Student: The target is ENHANCER OF AG-4 protein 2 (HUA2) from Arabidopsis thaliana.

Target sequence: EAAISRDAFEGMLETLSRTRESIGRATRLAIDCAKYGLASEVVELLIRKLESESHFHRKVDLFFLVDSITQHSHSQKGIAGASYVPTVQAALPRLLGAAAPPGTGASDNRRKCLKVLKLWLERKVFPESLLRRYIDDIRASG

Starting nanobody: EVQLVESGGGLVQPGGSLRLSCAASGFTFSSYDMSWVRQAPGKGLEWIGTIYSGGSEDYNPSLKSLVTISRDNSKNTLYLQMNSLRAEDTATYYCAASPTEYEEIFESGYDYWGQGTTVTVSS

This is the structural model for those sequences.
């Protein structure tokens, strides 16, 4: 069942699109994976997908999935409540580095990632000082 | 002119069931994700659930066992079935429409809102 959930999530990533429905389905699969203790494996898979992705628009789709997973985990506080929040927090340097790289080709990526970071700040998803540092870093690189 | 008009509210006894409707006009209903949101007296907005344009459903986990959302694109109508109602379900119930593109999860990104229909659960 754990292997089935992981395989289903991995397969969903191949067809992920920037729709609430697509991201919602993938989010539900990630929550299922966390029930089997696989949150770290899911986050590592997301990091690897982001780092290997060559298309800037796809990087945004993947980062929006990170956002969806993180916010659902934060708001629910149940089985998956805390398990993605600390794992994503630890992975933020790699996630943001891949999703919002410097350079003229990724200006839209940086804008969208900044919007997500500001929302996380507003909703207190992660420590304020941490989020302000990442926001400042992304602004400086653009 | 875009309109979302909720109906079906009223007084219901604890343990009862109620089905709300939301009639949509003025936009391409089948192309929008549709949501129900409620507001209890003196409280903030609480998201109930969303039925996406593609047909899948997502629910507030605390309400998931009590509600079912459905849509009929041929009638431009959104539905909310509520069961086993309790006094705390007393609220104004709103339907809302959002574009399919992911930008935010709740409360922002809704293009259109209805005026609401009031449900009172009381003996």
């Amino acid at each position: 069942e754990a292997a089935i959930s992981r395989d289903a999530f991995e397969g969903m990533l191949e067809t992920l699109s920037r729709t609430r429905e697509s991201i919602g389905r993938a989010t539900r699969l990630a929550i299922d994976c966390a029930k089997y203790g696989l949150a770290s494996e899911v986050v590592e898979l997301l990091i690897r997908k982001l780092e290997s992705e060559s298309h800037f628009h796809r990087k945004v789709d993947l980062f929006f999935l990170v956002d969806s997973i993180t916010q659902h985990s934060h708001s629910q506080k149940g089985i998956a409540g805390a398990s993605y929040v600390p794992t994503v927090q630890a992975a933020l340097p790699r996630l943001l580095g891949a999703a919002a790289p410097p350079g003229t080709g990724a200006s839209d990526n940086r804008r969208k990632c900044l919007k997500v970071l500001k929302l996380w700040l507003e909703r207190k998803v992660f420590p304020e000082s941490l989020l302000r540092r990442y926001i400042d870093d992304i602004r400086a690189s653009g | 002119e875009v309109q979302l008009v909720e109906s079906g509210g009223g007084l219901v006894q604890p343990g009862g069931s109620l089905r709300l409707s939301c009639a949509a006009s003025g936009f391409t209903f089948s192309s929008y994700d549709m949501s129900w949101v409620r507001q209890a007296p003196g409280k903030g907005l609480e998201w109930i659930g969303t039925i996406y344009s593609g047909g899948s459903e997502d629910y507030n986990p605390s309400l998931k066992s009590l509600v079912t959302i459905s849509r009929d694109n041929s009638k431009n109508t959104l539905y909310l079935q509520m069961n086993s109602l309790r006094a705390e379900d007393t609220a104004t119930y709103y339907c809302a429409a959002s574009p399919t593109e992911y930008e935010e999860i709740f409360e922002s990104g809704y293009d259109y809102w209805g005026q609401g229909t009031t449900v009172t659960v009381s003996s």

Tutor: Every structure and effect on binding here is a computed prediction, presumably a sensible estimate but never a measurement.

Student: Numbering each chain sequentially, what happens with the binder's Ile105 to Glu, in CDR3?

Tutor: Ile105 only grazes the target's Gln71. The design ranks about level with the start, which remains our template, the best design so far. Glu105 rests against the target's Leu119 and forms a salt bridge with Arg123, but repulsion from nearby Glu122 may cancel the benefit.

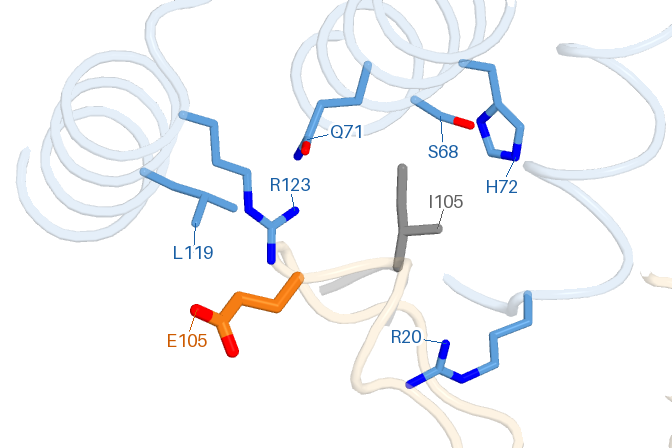
Ile105 to Glu, with the old side chain gray, the new one orange and target residues, including Gln71, Leu119 and Arg123, blue. Each close-up shows one of several predicted models, with close polar atoms joined by dashes; the text follows the consensus of the predictions, so the two can differ.

Student: And Ile105 to Phe, replacing that same light contact?

Tutor: This design ranks higher and becomes the template. Phe105 lies against the target's Gln71 and His72, and its broad ring probably covers that surface better than isoleucine can, although the binder's Tyr102 loses a hydrogen bond to the target's Ser68 backbone.

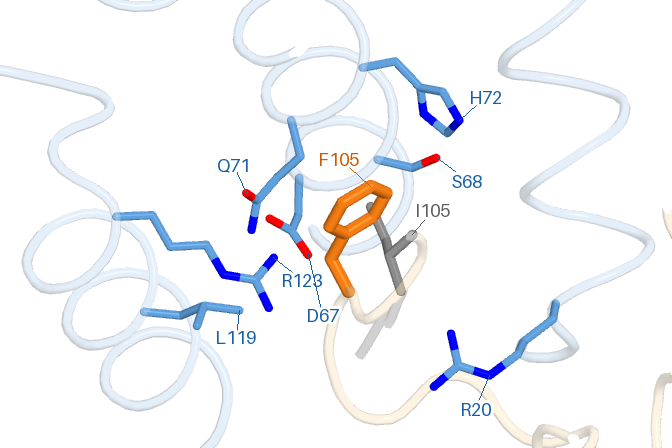
Ile105 to Phe, with target residues including Gln71 and His72.

Student: What about its neighbor, Phe106 to Glu?

Tutor: Phe106 leans on the target's Arg20. The ranking hardly moves, so the template stays. Glu106 pairs with the target's Arg123 and the CDR2 backbone gains hydrogen bonds to the target's Glu21. Losing both the ring's packing and the binder's Pro99 backbone bond to Arg20 may offset those gains.

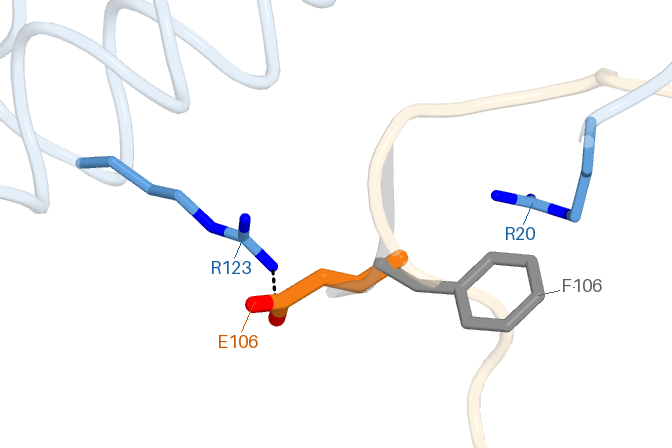
Phe106 to Glu, with the target's Arg20 and Arg123.

Student: In CDR1, how does Asp33 to Met fare?

Tutor: Asp33 makes only faint contact with the target's Arg20. The design ranks far lower and is dropped. No reliable binding pose is predicted, so there are no new contacts to inspect. A negative charge near Arg20 may matter more than that faint contact suggests.

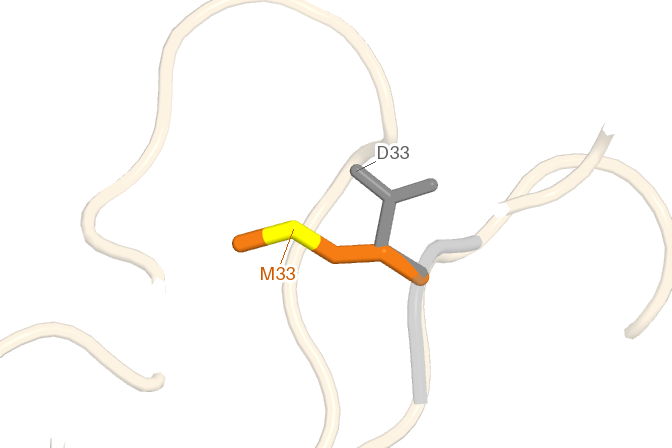
Asp33 to Met, with the old binder laid onto the new pose.

Student: Back in CDR3, what does Glu103 to Ile do?

Tutor: Glu103 brushes the target's Arg20, Phe64 and Lys115. Isoleucine ranks lower, so glutamate stays. Ile103 brushes the same residues, but the binder's Tyr52 and Pro99 lose contacts with Arg20, and its Glu104 stops packing against Lys115. Removing an acid probably loosens the loop's fit to this basic patch.

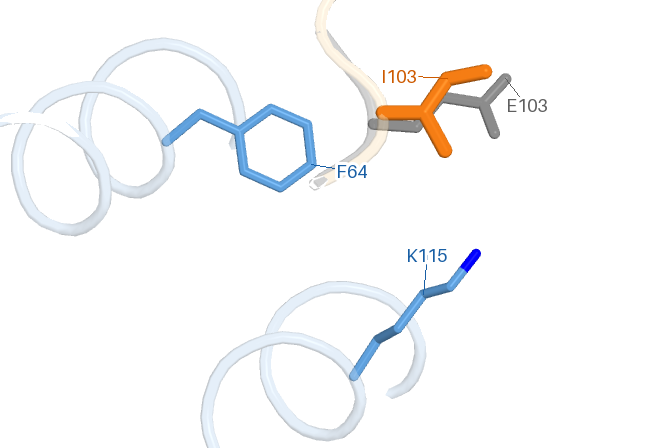
Glu103 to Ile, with the target's Phe64 and Lys115.

Student: Suppose Glu101 to Asn comes together with Glu104 to Tyr?

Tutor: Glu101 sits against the target's Arg18, while Glu104 has a salt bridge to Lys115 and a backbone hydrogen bond to Arg20. The pair ranks about the same as the template and is not kept. Asn101 only skims Arg18 and Arg20, and Tyr104 finds no lasting partner. The pose shifts, giving the binder's Asp33 a salt bridge to Arg20 and CDR2 backbone bonds to Glu21, while its Asp58 loses a salt bridge to the target's Arg28. Gains and losses seem to balance.

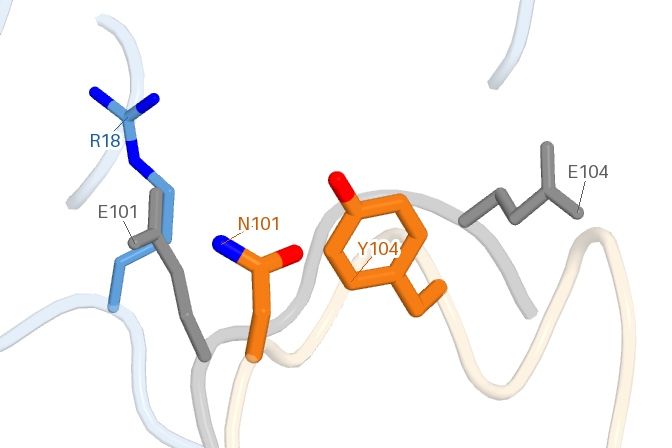
Glu101 to Asn and Glu104 to Tyr, with the target's Arg18 and the old binder laid onto the new pose.

Student: How about Glu101 to Asp with Phe106 to Leu?

Tutor: The old residues pack against the target's Arg18 and Arg20, respectively. This design ranks far higher, and both mutations enter the template. The pose shifts, with Leu106 settling against the target's Phe64 and Asp101 just reaching Arg18 and Arg20. Leucine plausibly suits that hydrophobic spot, but this design alone cannot divide the credit. Asp33 and CDR2 gain the same bonds as in the previous design, so those alone don't explain the rise.

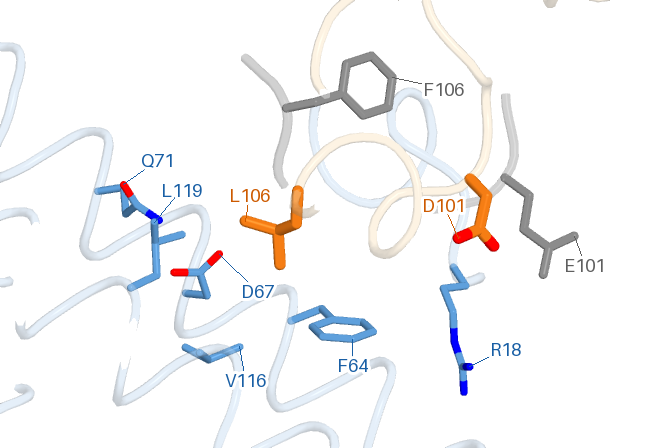
Glu101 to Asp and Phe106 to Leu, with target residues including Arg18 and Phe64 and the old binder laid onto the new pose.

Student: What if only one is reversed, Asp101 to Glu?

Tutor: Asp101 sits at the fringe of the target's Arg18 and Arg20. The reversal probably ranks lower, so aspartate stays. Glu101 lightly touches those residues and Thr19, while the binder's Leu106 loses its packing against Phe64. The shorter acid may help the loop seat that leucine.

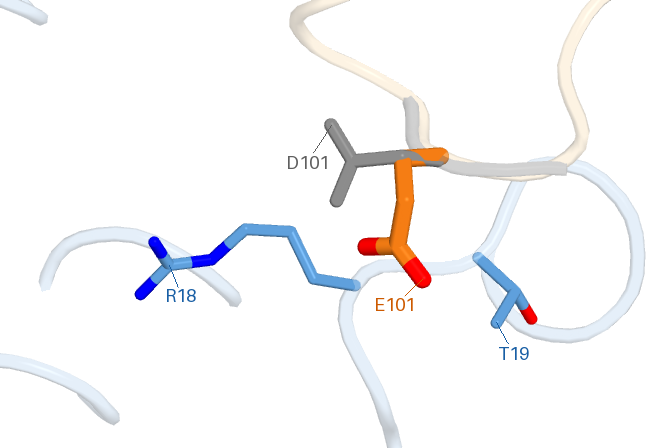
Asp101 to Glu, with the target's Arg18 and Thr19.

Student: What comes of Ser98 to Ala, early in CDR3?

Tutor: Ser98 hydrogen-bonds to the target's Arg20. The rank is essentially unchanged, and the template stands. Ala98 only grazes Arg20, the binder's Asp33 gains packing there, and its Glu103 and Glu107 lose contacts with the target's Lys115. The serine's bond appears dispensable.

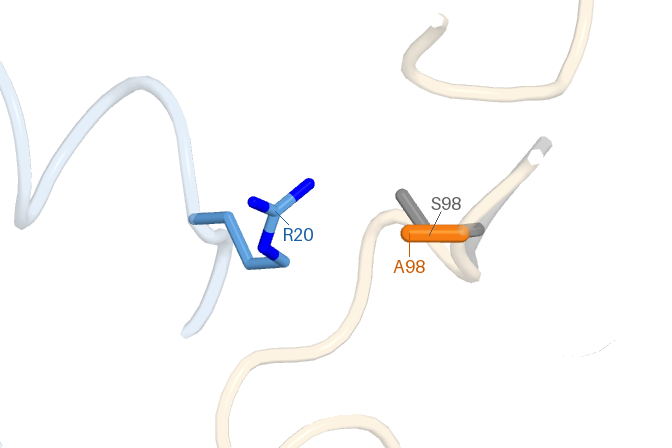
Ser98 to Ala, with the target's Arg20.

Student: And Ser98 to Gly, replacing that same partner of Arg20?

Tutor: Glycine ranks higher and joins the template. It scarcely touches Arg20 itself, but the binder's Asp33 packs against that arginine and Pro99 regains its backbone bond to it. Since alanine brings no such rise, glycine's extra room or backbone freedom may be what helps.

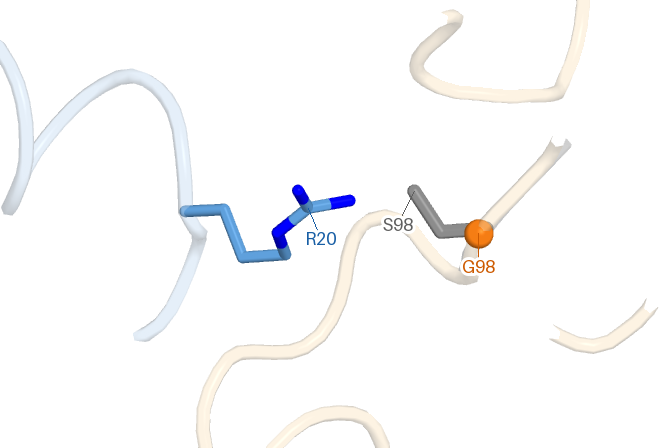
Ser98 to Gly, with the target's Arg20.

Student: What does Leu106 to Tyr do?

Tutor: Leu106 rests on the target's Phe64. With tyrosine the design ranks lower, so leucine remains. Tyr106 lies against the target's Asp67, Val116 and Leu119 instead, and the binder loses contacts from Pro61 to Gln76, Tyr102 to Ser68 and Glu103 to Lys115. The larger, more polar ring seems to unsettle the surrounding fit.

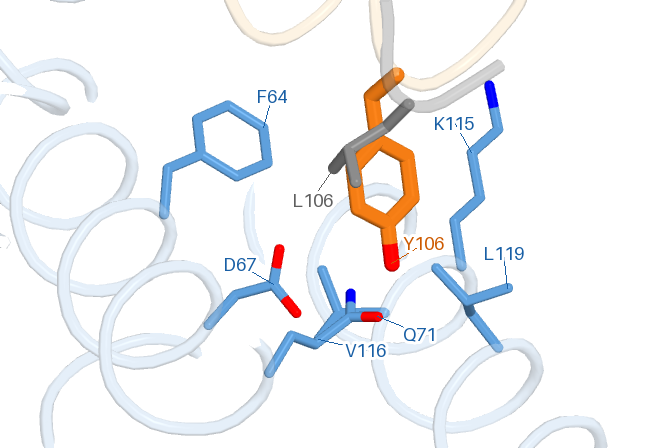
Leu106 to Tyr, with target residues including Phe64, Asp67, Val116 and Leu119.

Student: How does Asp101 to Trp turn out?

Tutor: Asp101 has only glancing contact with the target's Arg18 and Arg20. The design ranks far lower, leaving the template as it is. It has no dependable predicted pose, so contacts cannot explain the fall. Perhaps the bulky ring disrupts the loop's shape.

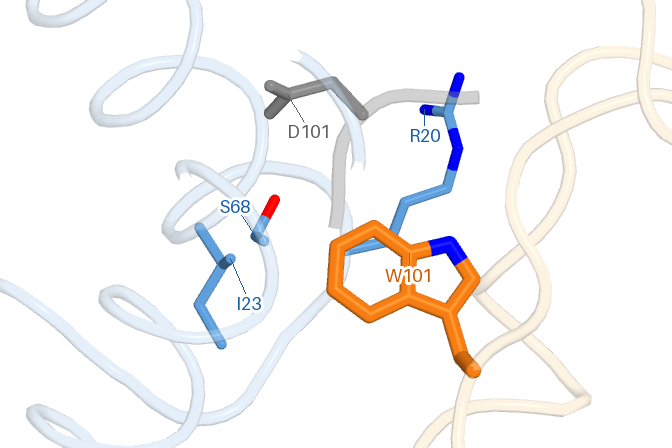
Asp101 to Trp, with the target's Arg20, Ile23 and Ser68 and the old binder laid onto the new pose.

Student: And Glu103 to Trp?

Tutor: In this template, Glu103 forms salt bridges with the target's Arg18, Lys112 and Lys115 and packs against Phe64. Tryptophan ranks far lower and is discarded. The binder can no longer be placed with confidence. As with isoleucine here, the likely cost is the lost negative charge, now perhaps compounded by bulk.

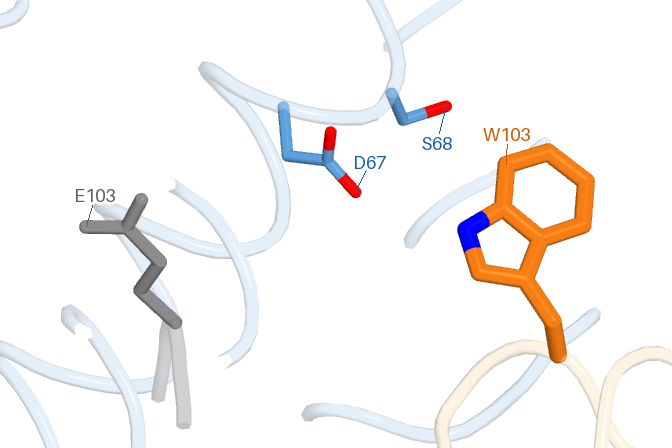
Glu103 to Trp, with the target's Asp67 and Ser68 and the old binder laid onto the new pose.

Student: In CDR2, what about Gly55 to His?

Tutor: Gly55 just reaches the target's Glu21. The two designs rank about equally, so glycine stays. His55 is no more engaged, suggesting that this edge position has room to spare. Elsewhere, the binder's Leu106 gains contact with Leu119, while Tyr102 and Glu103 lose bonds to Ser68 and Lys115, respectively.

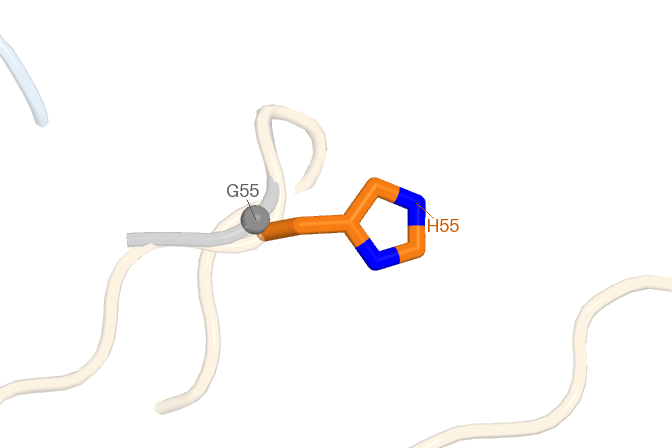
Gly55 to His in close-up.

Student: Which design comes out best overall?

Tutor: The one carrying Ser98 to Gly, Glu101 to Asp, Ile105 to Phe and Phe106 to Leu. It ranks far higher than the start, and its interface is predicted with confidence.

Its sequence: EVQLVESGGGLVQPGGSLRLSCAASGFTFSSYDMSWVRQAPGKGLEWIGTIYSGGSEDYNPSLKSLVTISRDNSKNTLYLQMNSLRAEDTATYYCAAGPTDYEEFLESGYDYWGQGTTVTVSS

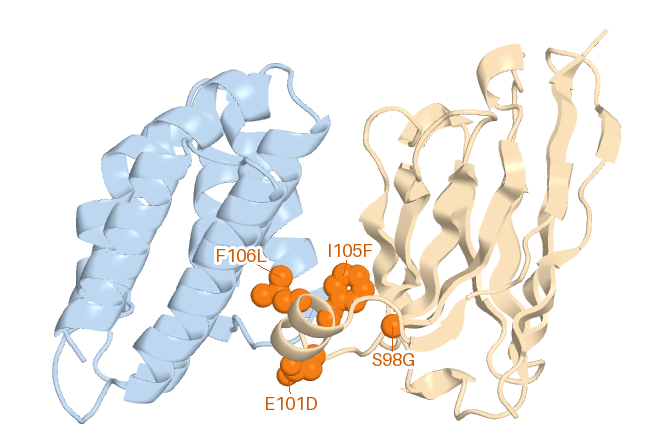
The whole final complex, with the target pale blue, the binder pale orange and side chains that differ from the start as orange spheres.

Student: So what does this target want from a binder?

Tutor: The predictions favor acids facing its basic residues: Asp33 at Arg20, Asp58 at Arg28, Glu107 at Lys115, and Glu103 among Arg18, Lys112 and Lys115. They also favor enclosing the target's Arg20 with backbone bonds from Pro99 and Thr100 and the rings of Tyr52, Tyr102 and Phe105, which ends up there rather than on Gln71. The binder's Tyr102 also reaches Ile23, Phe64, Asp67 and Ser68, while Gly54 and Ser56 hydrogen-bond to the target's Glu21. Several of these roles rest on modelled contacts alone, with no mutation to test them.

Within CDR3, the preferred choices are glycine at 98, probably a short acid at 101, an aromatic ring at 105 and a modest hydrophobic side chain at 106, against the target's Phe64. The predictions argue against hydrophobic replacements for the acids at 33 and 103, tryptophan at 101 and tyrosine at 106.